The target was the Jg18926 protein from Ditrysia, possibly a single domain of it, with this sequence: MLTTTATVDEDVTHRVNTAWLRWRALSGVLCDNRMPLKTKGKVYKTAVRPALLYGAECWATKRTHEQKLHVNEMKMLRWAAGVTRLDKVRNEYIRGSYKVAPITDKMTEGRLRWYGHVMRRGDDHAVRKALALHEHKRRRGRPASTWWTTVAKDIKNANLIDVTTQDRESWRRKTRRADPK

The starting binder was a 68-residue minibinder: NDEEVSDLIRIFLNKLYNHWLYPGEVTEDDIKSIKKVYEKTYKKLNKEEKKIIKKAYEEEMKEILERR

The two are predicted to dock like this:
């Protein structure tokens, strides 16, 4: 259930809790020592991680939100592998064994995909008009919505500044942050 | 404030979009919460903004129903 304020903090908490419920429902498979880690990774990516990522593409994301998702992803993966912090296995090795990209990469991919979806609509479309509401209320010194700022940073970091969103296949290809093979 | 209202609008429209892309991720509780977010957003808008939000909702719902 979303809270009455619908803040990003509360939405992130809800998604983490939902993902844990799915993880627990699948723990018979995920915690089975006979299951290869690559296979556990496939179950995680298809049945658990989508719950973590649902709605993340619209968040005005802060570092604390990314850290919360990252920490919980690593807890789930480590538990399924039977690895603790005392084993001193690095996060990169764990992810490599599961063939799972960092969740922050998947967040960026999803945010840029939804941005492309929105921007391919004309600026007189009702959804574009709705998203522009209250963006024009600020005048001086006040930053725009942090979501648009987050998208702008993603575009710059991915070298997409001069890339059009209008070619859907090209945009989706250039924004893809694939899990390892 | 304007940032809060902008956040509510974006969350609302994205959750409608996600019903289309990720139908297995949406629970009945999530649907009730989307309606709550819509109602709270709607109360914070003037008459012309309300028309825009309502039309955006109707267009997204139409696409959702056609795709499902």
């Amino acid at each position: 259930m979303l809270t009455t304020t619908a803040t990003v903090d509360e939405d992130v908490t809800h998604r983490v809790n939902t993902a844990w419920l799915r993880w627990r429902a699948l723990s018979g498979v995920l915690c089975d020592n006979r299951m290869p880690l690559k296979t556990k990774g496939k179950v995680y990516k298809t049945a658990v991680r989508p719950a973590l990522l649902y709605g993340a593409e619209c968040w005005a994301t802060k570092r604390t939100h990314e850290q919360k998702l990252h920490v919980n992803e690593m807890k789930m993966l480590r538990w399924a592998a039977g690895v603790t912090r005392l084993d001193k296995v690095r996060n990169e090795y764990i992810r490599g064994s599961y063939k799972v990209a960092p969740i922050t990469d998947k967040m960026t991919e999803g945010r840029l995909r939804w941005y492309g979806h929105v921007m391919r609509r004309g600026d007189d479309h009702a959804v574009r008009k709705a998203l522009a509401l209250h963006e024009h209320k600020r005048r001086r010194g006040r930053p725009a919505s942090t979501w648009w700022t987050t998208v702008a940073k993603d575009i710059k970091n991915a070298n997409l500044i001069d890339v059009t969103t209008q070619d859907r296949e090209s945009w989706r290809r250039k924004t893809r942050r694939a899990d390892p093979k | 404030n304007d940032e809060e209202v902008s956040d509510l609008i974006r969350i609302f429209l994205n959750k409608l979009y996600n019903h289309w892309l990720y139908p297995g991720e949406v629970t009945e509780d999530d649907i009730k919460s989307i309606k709550k977010v819509y109602e709270k957003t709607y109360k914070k808008l003037n008459k012309e903004e309300k028309k825009i939000i309502k039309k955006a909702y109707e267009e997204e719902m139409k696409e959702i129903l056609e795709r499902r």

The binder had three helices. Helix 1 lay along target Glu57, Cys58, Trp114 and Leu131, and the loop after it covered target Tyr54. Helix 2 reached target Arg15, while helix 3 ran from target Arg121 past a nonpolar patch formed by Ala126, Val127, Ala130 and Leu133.

All structures and binding outcomes here were computed, not measured. In each round, a script made two substitutions in the best design so far, called the reference. Target residues are labelled as such, and all others belong to the binder.

## Round 1: positions 7 and 52

p.Asp7Gly removed a helix 1 side chain that grazed target Ala60, and p.Ile52Lys replaced a helix 3 residue resting on target Lys129, Ala130 and Leu133. The pair was predicted to destabilize the complex severely, and no reliable pose emerged. Glycine may have loosened the helix, or lysine may have suited this partly nonpolar, already positive surface poorly.

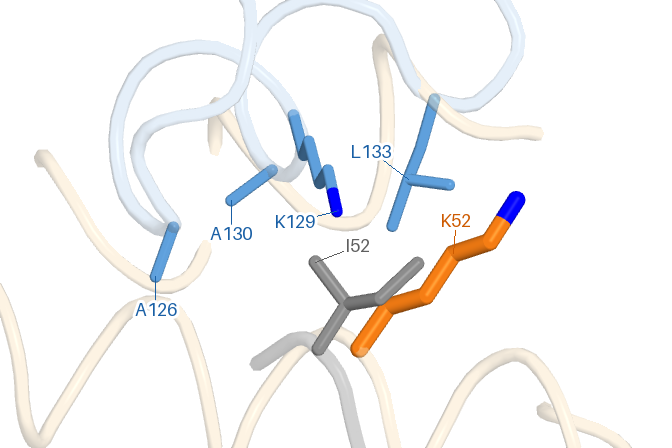
p.Ile52Lys, overlaid on the earlier pose, near target Lys129, Ala130 and Leu133 (old side chain gray, new orange, target residues blue). Dashes in these pictures mark polar contacts in a single prediction; some don't hold up in repeat predictions, and the text doesn't count them.

## Round 2: positions 26 and 45

Both p.Val26Pro and p.Leu45Ile fell in loops, where Val26 leaned on target Tyr54 and Leu45 brushed target His134. The variant was predicted to bind more weakly. Neither new residue kept a steady contact, and the binder shifted, bringing Trp20 onto target Trp114 but breaking the salt bridge from Glu60 to target Arg121. Proline's constrained backbone may have reshaped its loop.

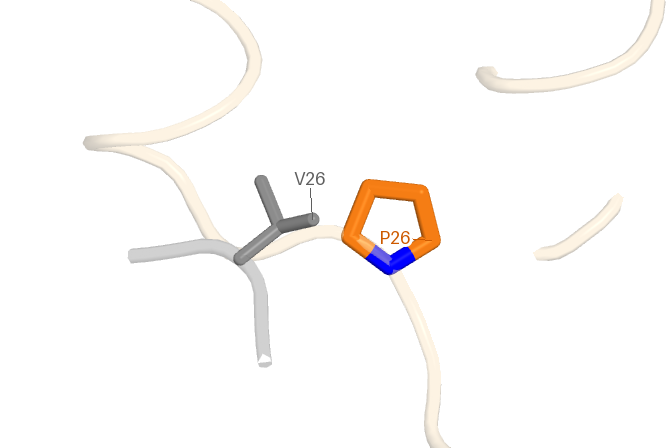
p.Val26Pro, with the old binder overlaid on the new pose and no target residue near enough to draw.

## Round 3: positions 15 and 55

p.Lys15Asn altered the salt-bridge partner of target Asp11, while p.Lys55Arg altered a residue lying against target Ala126. Together they were predicted to be very harmful, and the binder could not be placed with confidence. Short, neutral asparagine cannot form a salt bridge, making it the likelier culprit, since arginine at least preserved the charge at 55.

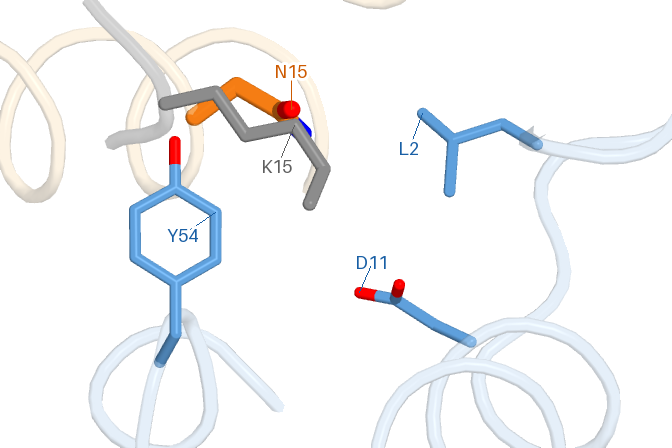
p.Lys15Asn, overlaid on the earlier pose, with target Leu2, Asp11 and Tyr54.

## Round 4: positions 25 and 56

p.Glu25Asp shortened a loop residue that paired with target Arg22 and lay over target Pro50 and Tyr54. p.Ala56Arg enlarged one tucked against target Ala126 and Val127. Much weaker binding was predicted, with no dependable pose. Arginine probably could not fit where a methyl group had sat, and aspartate may have fallen short of its partner.

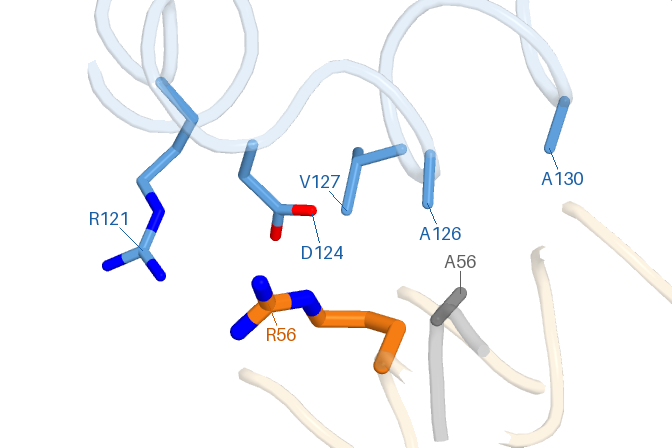
p.Ala56Arg among target Arg121, Asp124, Ala126, Val127 and Ala130.

## Round 5: positions 19 and 63

p.His19Met replaced a helix 1 residue at the edge of target Tyr54, and p.Glu63Asp shortened a salt-bridge partner of target Arg121. The pair was predicted to stabilize the complex greatly and became the reference.

Met19 settled against target Tyr54, while Asp63 had no steady partner. Methionine's flexible, nonpolar chain suits an aromatic face, which may explain part of the gain. The whole binder also shifted: Asp2 gained a salt bridge to target Lys137, and Asn14 lost its hydrogen bond to target Glu57. Many residues therefore entered later rounds with different neighbours.

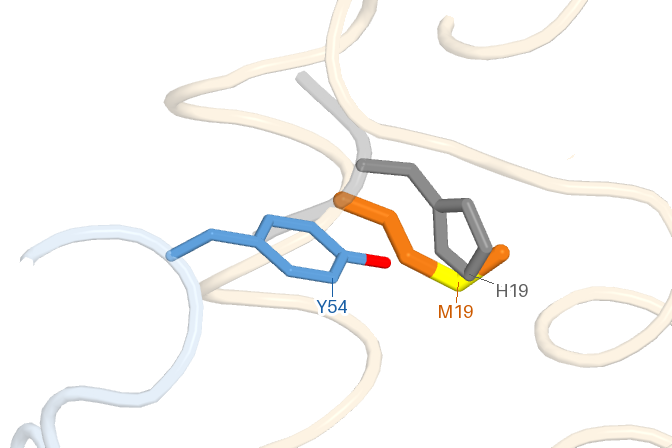
p.His19Met beside target Tyr54, with the old binder overlaid on the new pose.

## Round 6: positions 19 and 37

p.Met19Ala trimmed the side chain on target Tyr54, and p.Val37Ile enlarged a helix 2 residue with no regular target contact. This combination was predicted to be harmful. Ala19 hardly reached the ring, Ile37 found no partner, and Glu60 lost its salt bridge to target Arg121. Reduced cover of the tyrosine was a plausible cause.

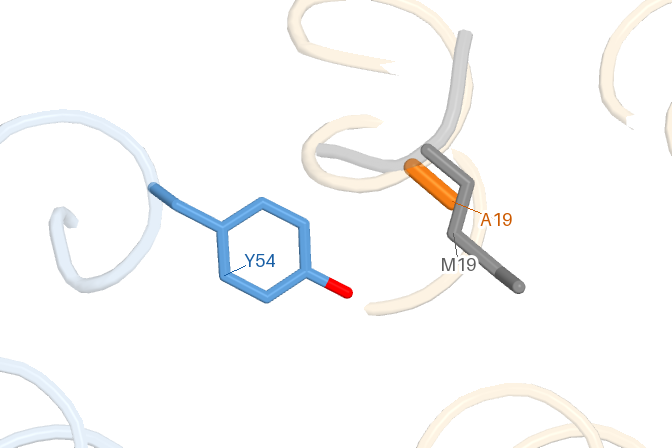
p.Met19Ala next to target Tyr54.

## Round 7: positions 18 and 49

p.Asn18Gly removed a side chain that lay on target Tyr54 and hydrogen-bonded to the backbone of target Tyr54 and Ala56. p.Glu49Leu replaced one that touched target Leu133 and paired with target Lys137. The variant was predicted to bind far more weakly. Gly18 only skimmed the surface, and Leu49 kept the nonpolar contact without the salt bridge. Either loss of polar anchoring could have mattered.

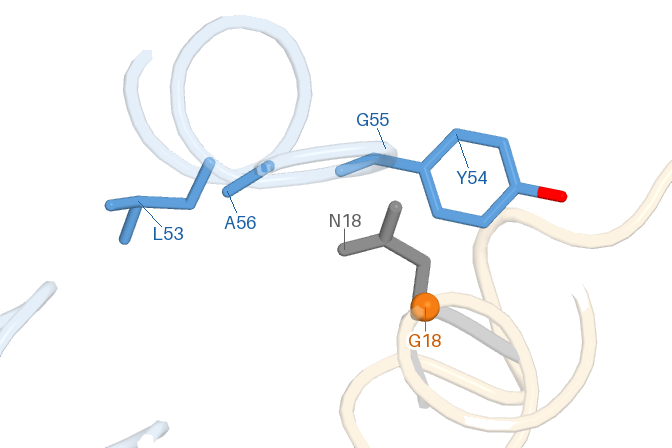
p.Asn18Gly beside target Leu53, Tyr54, Gly55 and Ala56.

## Round 8: positions 2 and 60

p.Asp2Arg reversed the charge facing target Lys137. p.Glu60Asp shortened a residue that hydrogen-bonded to target His117, paired with target Arg121 and touched target Val127. Strong destabilization was predicted, and the binder's placement became uncertain. Arg2 was probably repelled by the lysine, and Asp60 may have lacked the reach to serve its partners.

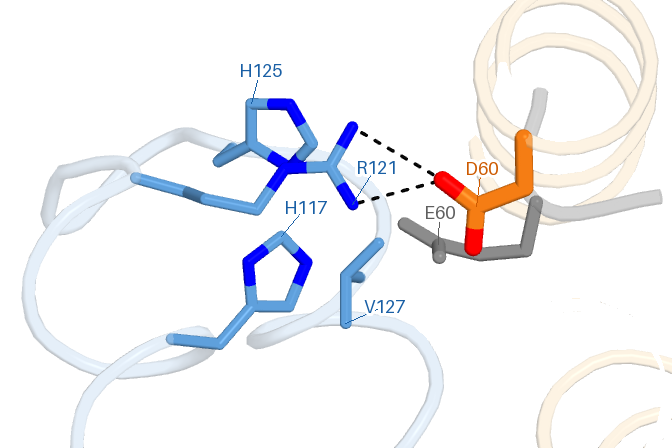
p.Glu60Asp with target His117, Arg121, His125 and Val127.

## Round 9: positions 10 and 25

p.Arg10Asp replaced a residue that paired with target Glu57 and lay against target Trp59 and His134. p.Glu25Phe replaced the salt-bridge partner of target Arg22. The substitutions were predicted to weaken binding. Asp10 hydrogen-bonded to target Trp59, and Phe25 rested on target Arg22, Pro50 and Tyr54, but these contacts apparently did not repay the lost salt bridges.

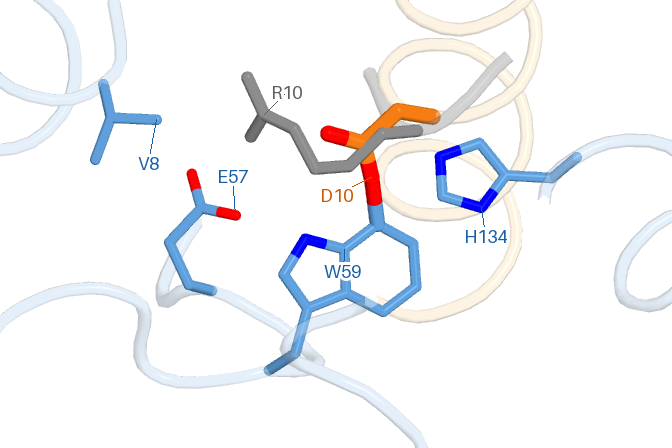
p.Arg10Asp with target Val8, Glu57, Trp59 and His134.

## Round 10: positions 17 and 22

p.Tyr17Trp enlarged a ring nestled among target Cys58, Gly110, Arg111 and Trp114, with a hydrogen bond to the backbone of that arginine. p.Tyr22Phe removed the hydroxyl from a ring on target Leu53 and Tyr54. The pair was predicted to destabilize the complex.

Phe22 kept its neighbours, but Trp17 moved toward target Trp59, Leu131 and Trp147 and lost the hydrogen bond. Arg10 also parted from target Glu57. The larger ring may have disturbed the local fit.

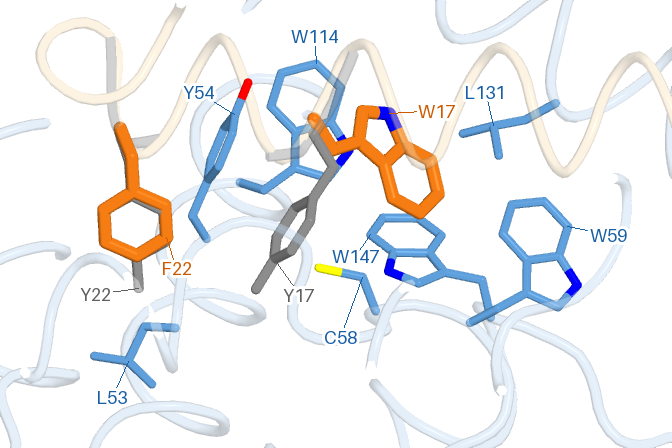
p.Tyr17Trp and p.Tyr22Phe with target Leu53, Tyr54, Cys58, Trp59, Trp114, Leu131 and Trp147.

## Round 11: positions 5 and 6

p.Val5Leu and p.Ser6Lys enlarged adjacent residues that both touched target Lys137, with Ser6 also hydrogen-bonding to the side chain and backbone of target His134. They were predicted to be highly harmful, leaving no trustworthy pose. Serine's close approach probably left little room for lysine, which also brought positive charge to a basic stretch of the target.

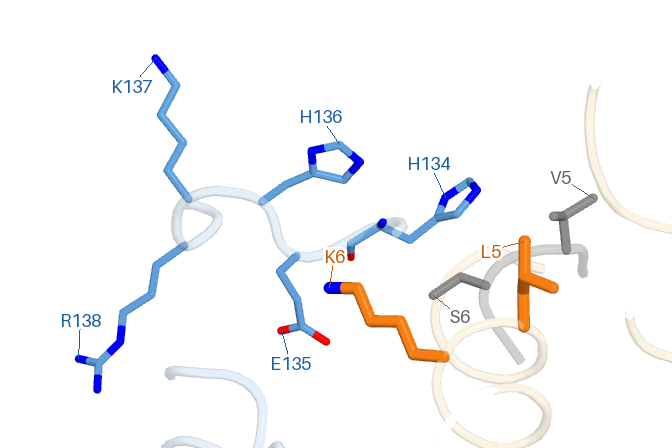
p.Val5Leu and p.Ser6Lys along target His134 to Arg138.

## Round 12: positions 10 and 36

p.Arg10Thr replaced the partner of target Glu57, and p.Lys36Val altered a helix 2 residue without a steady target contact. A large drop in binding strength was predicted. Thr10 merely hydrogen-bonded to target His134, Val36 remained unengaged, and Asn14 lost its hydrogen bond to the backbone of target Cys58. Losing arginine's reach and charge may have unsettled its neighbours, though two β-branched residues could also have strained the helices.

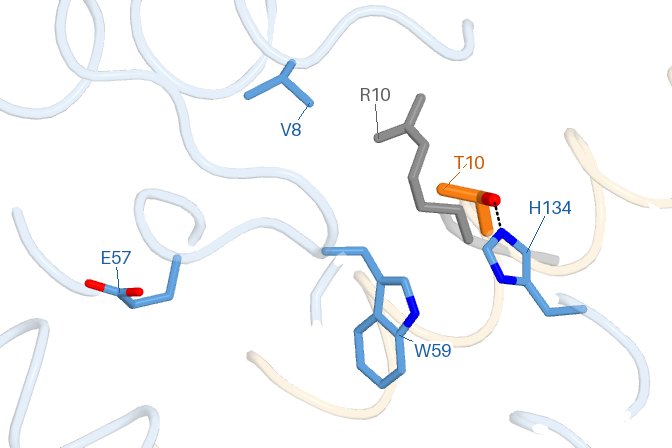
p.Arg10Thr with target Val8, Glu57, Trp59 and His134.

## Round 13: positions 13 and 14

p.Leu13Met changed a residue seated among target Trp59, Ala130 and Leu131. p.Asn14Val changed one that touched target Glu57 and Trp59 and hydrogen-bonded to the backbone of target Cys58. The prediction was for much weaker binding, without a credible pose. Valine's side chain cannot make that hydrogen bond, and methionine may have matched the nonpolar site less well.

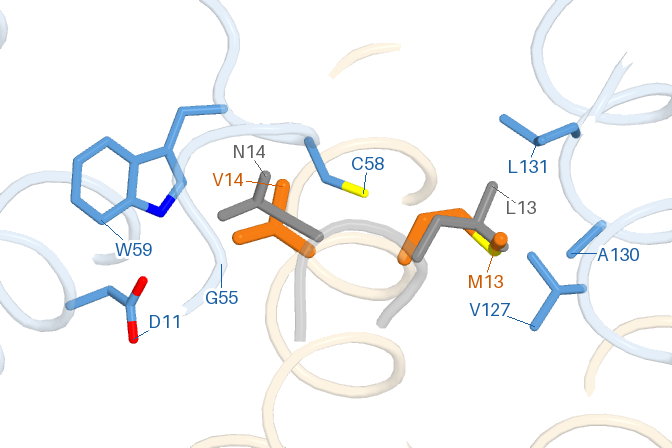
p.Leu13Met and p.Asn14Val near target Cys58, Trp59, Ala130 and Leu131.

## Round 14: positions 21 and 36

p.Leu21Ala shortened a side chain lying over target Gly110, and p.Lys36Ser altered a residue with no lasting target contact. The pair was predicted to destabilize the complex sharply. Neither new residue engaged the target, and Asn14 lost its hydrogen bond to target Cys58. Leucine may have filled the space left by the glycine, but the contacts did not fully explain so large an effect.

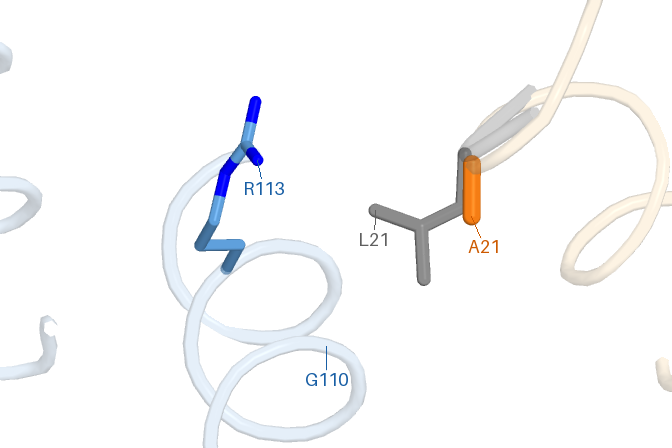
p.Leu21Ala near target Gly110 and Arg113.

## Round 15: positions 19 and 63

p.Met19Ala again cut back the residue on target Tyr54, now alongside p.Asp63Glu, which lengthened an unpaired acid. The combination was predicted to be very harmful. Glu63 regained its salt bridge to target Arg121, but Ala19 scarcely met the tyrosine and Arg10 lost its pairing with target Glu57. With round 6, this suggested that Met19 mattered, and it showed that an added salt bridge need not improve a prediction.

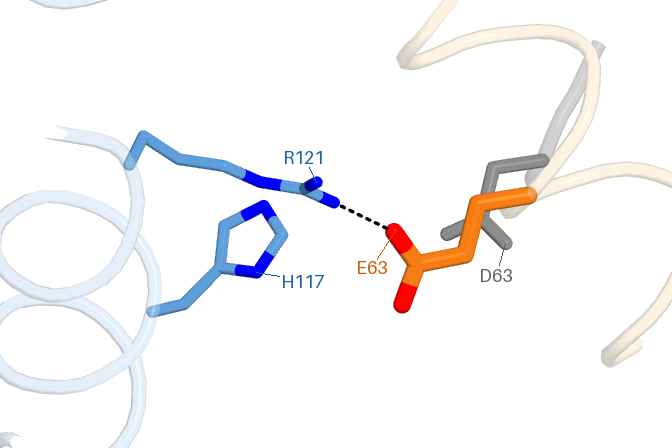
p.Asp63Glu with target His117 and Arg121.

## Round 16: positions 24 and 59

p.Gly24Ser altered a loop residue with no steady target contact, and p.Glu59Gln neutralized a helix 3 residue that grazed target His125. The variant was predicted to bind more tightly and became the reference.

Gln59 hydrogen-bonded to target Asp124, while Ser24 remained unengaged. Elsewhere, Asn14 reached target Val8 and Val37 reached target Ala6. An amide can donate a hydrogen bond to an aspartate that glutamate would repel, a plausible reason for the gain, although serine may have helped by stiffening the loop.

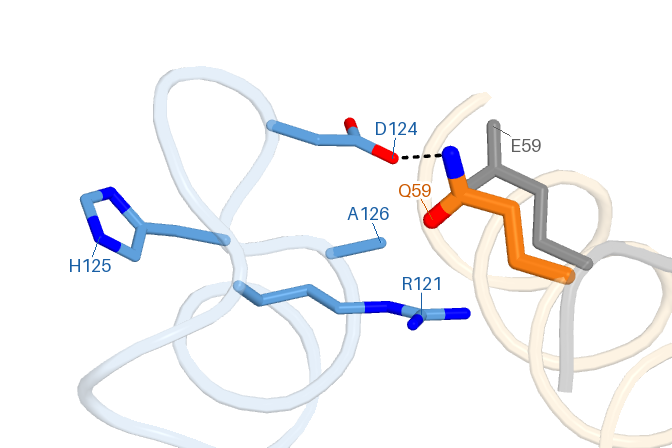
p.Glu59Gln with target Arg121, Asp124, His125 and Ala126.

## Round 17: positions 10 and 30

p.Arg10Met removed the charge facing target Glu57. p.Asp30Gly removed a helix 2 side chain that paired with target Arg15 and hydrogen-bonded to target Tyr54. Severe destabilization was predicted, and no convincing pose remained. Neither replacement could form a salt bridge, and glycine may also have weakened the helix.

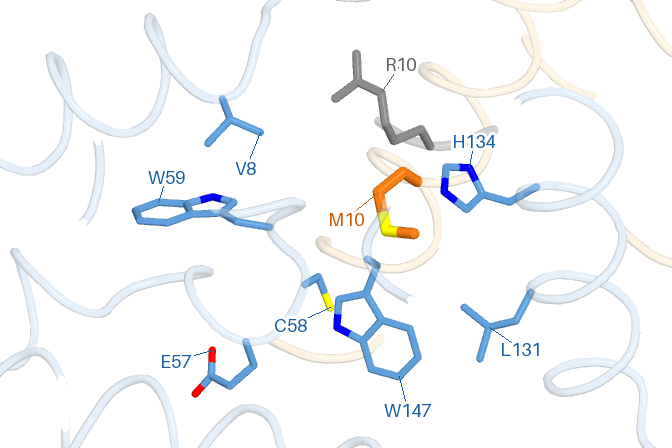
p.Arg10Met near target Glu57, Trp59 and His134.

## Round 18: positions 22 and 59

p.Tyr22Ser removed the ring on target Leu53 and Tyr54, and p.Gln59His replaced the hydrogen-bond partner of target Asp124. This variant was predicted to bind far more weakly. Ser22 touched only target Tyr54, Met19 slipped off that ring, and His59 bonded to target Arg121 instead. Thinner packing around the tyrosine probably contributed, though the switch of partner might have too.

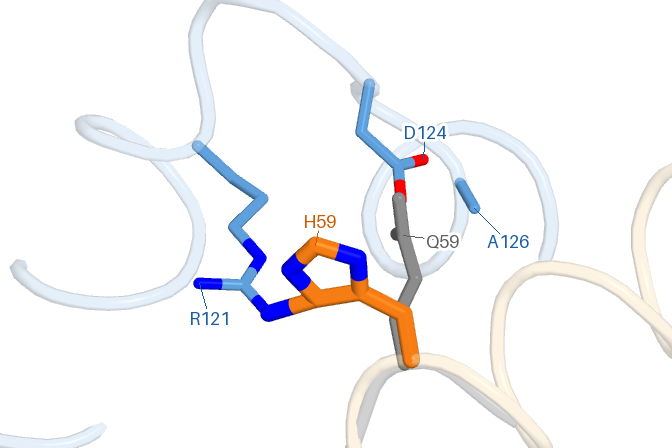
p.Gln59His with target Arg121, Asp124 and Ala126.

## The resulting design

The best design came from round 16 and carried p.His19Met, p.Gly24Ser, p.Glu59Gln and p.Glu63Asp. It had a confidently modelled interface and was predicted to bind far more tightly than the starting binder.

Its sequence was: NDEEVSDLIRIFLNKLYNMWLYPSEVTEDDIKSIKKVYEKTYKKLNKEEKKIIKKAYEQEMKDILERR

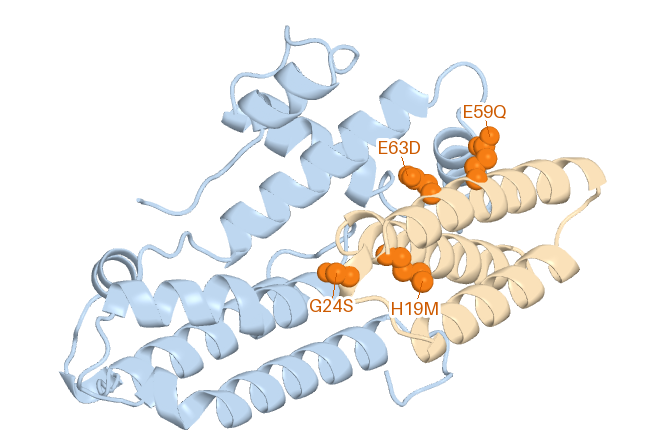
The final complex, with the target pale blue, the binder pale orange and the substituted side chains as orange spheres.

## What the predictions favored

Because substitutions came in pairs, each single-position preference remained an inference. Helix 1 carried much of the interface. The predictions favored a small hydrogen-bonding residue at 6, arginine at 10 facing target Glu57, leucine at 13 and 21, and tyrosine at 17. Asparagines at 14 and 18 suited the exposed target backbone between Tyr54 and Cys58.

Target Tyr54 was best covered by methionine at 19 and an aromatic ring at 22. On helix 3, the target's nonpolar patch suited isoleucine at 52 and a small residue at 56, while neutral glutamine at 59 suited target Asp124.

Around these contacts, the predictions favored complementary charges: Asp2 and Glu49 for target Lys137, Lys15 for target Asp11, Glu25 for target Arg22, Asp30 for target Arg15, and Glu60 for target Arg121. A further salt bridge from position 63 was dispensable. The changes to avoid were long, positive side chains at 2, 6, 52 or 56, glycine within helices, and shortened side chains that had covered target Tyr54 or reached those charged partners.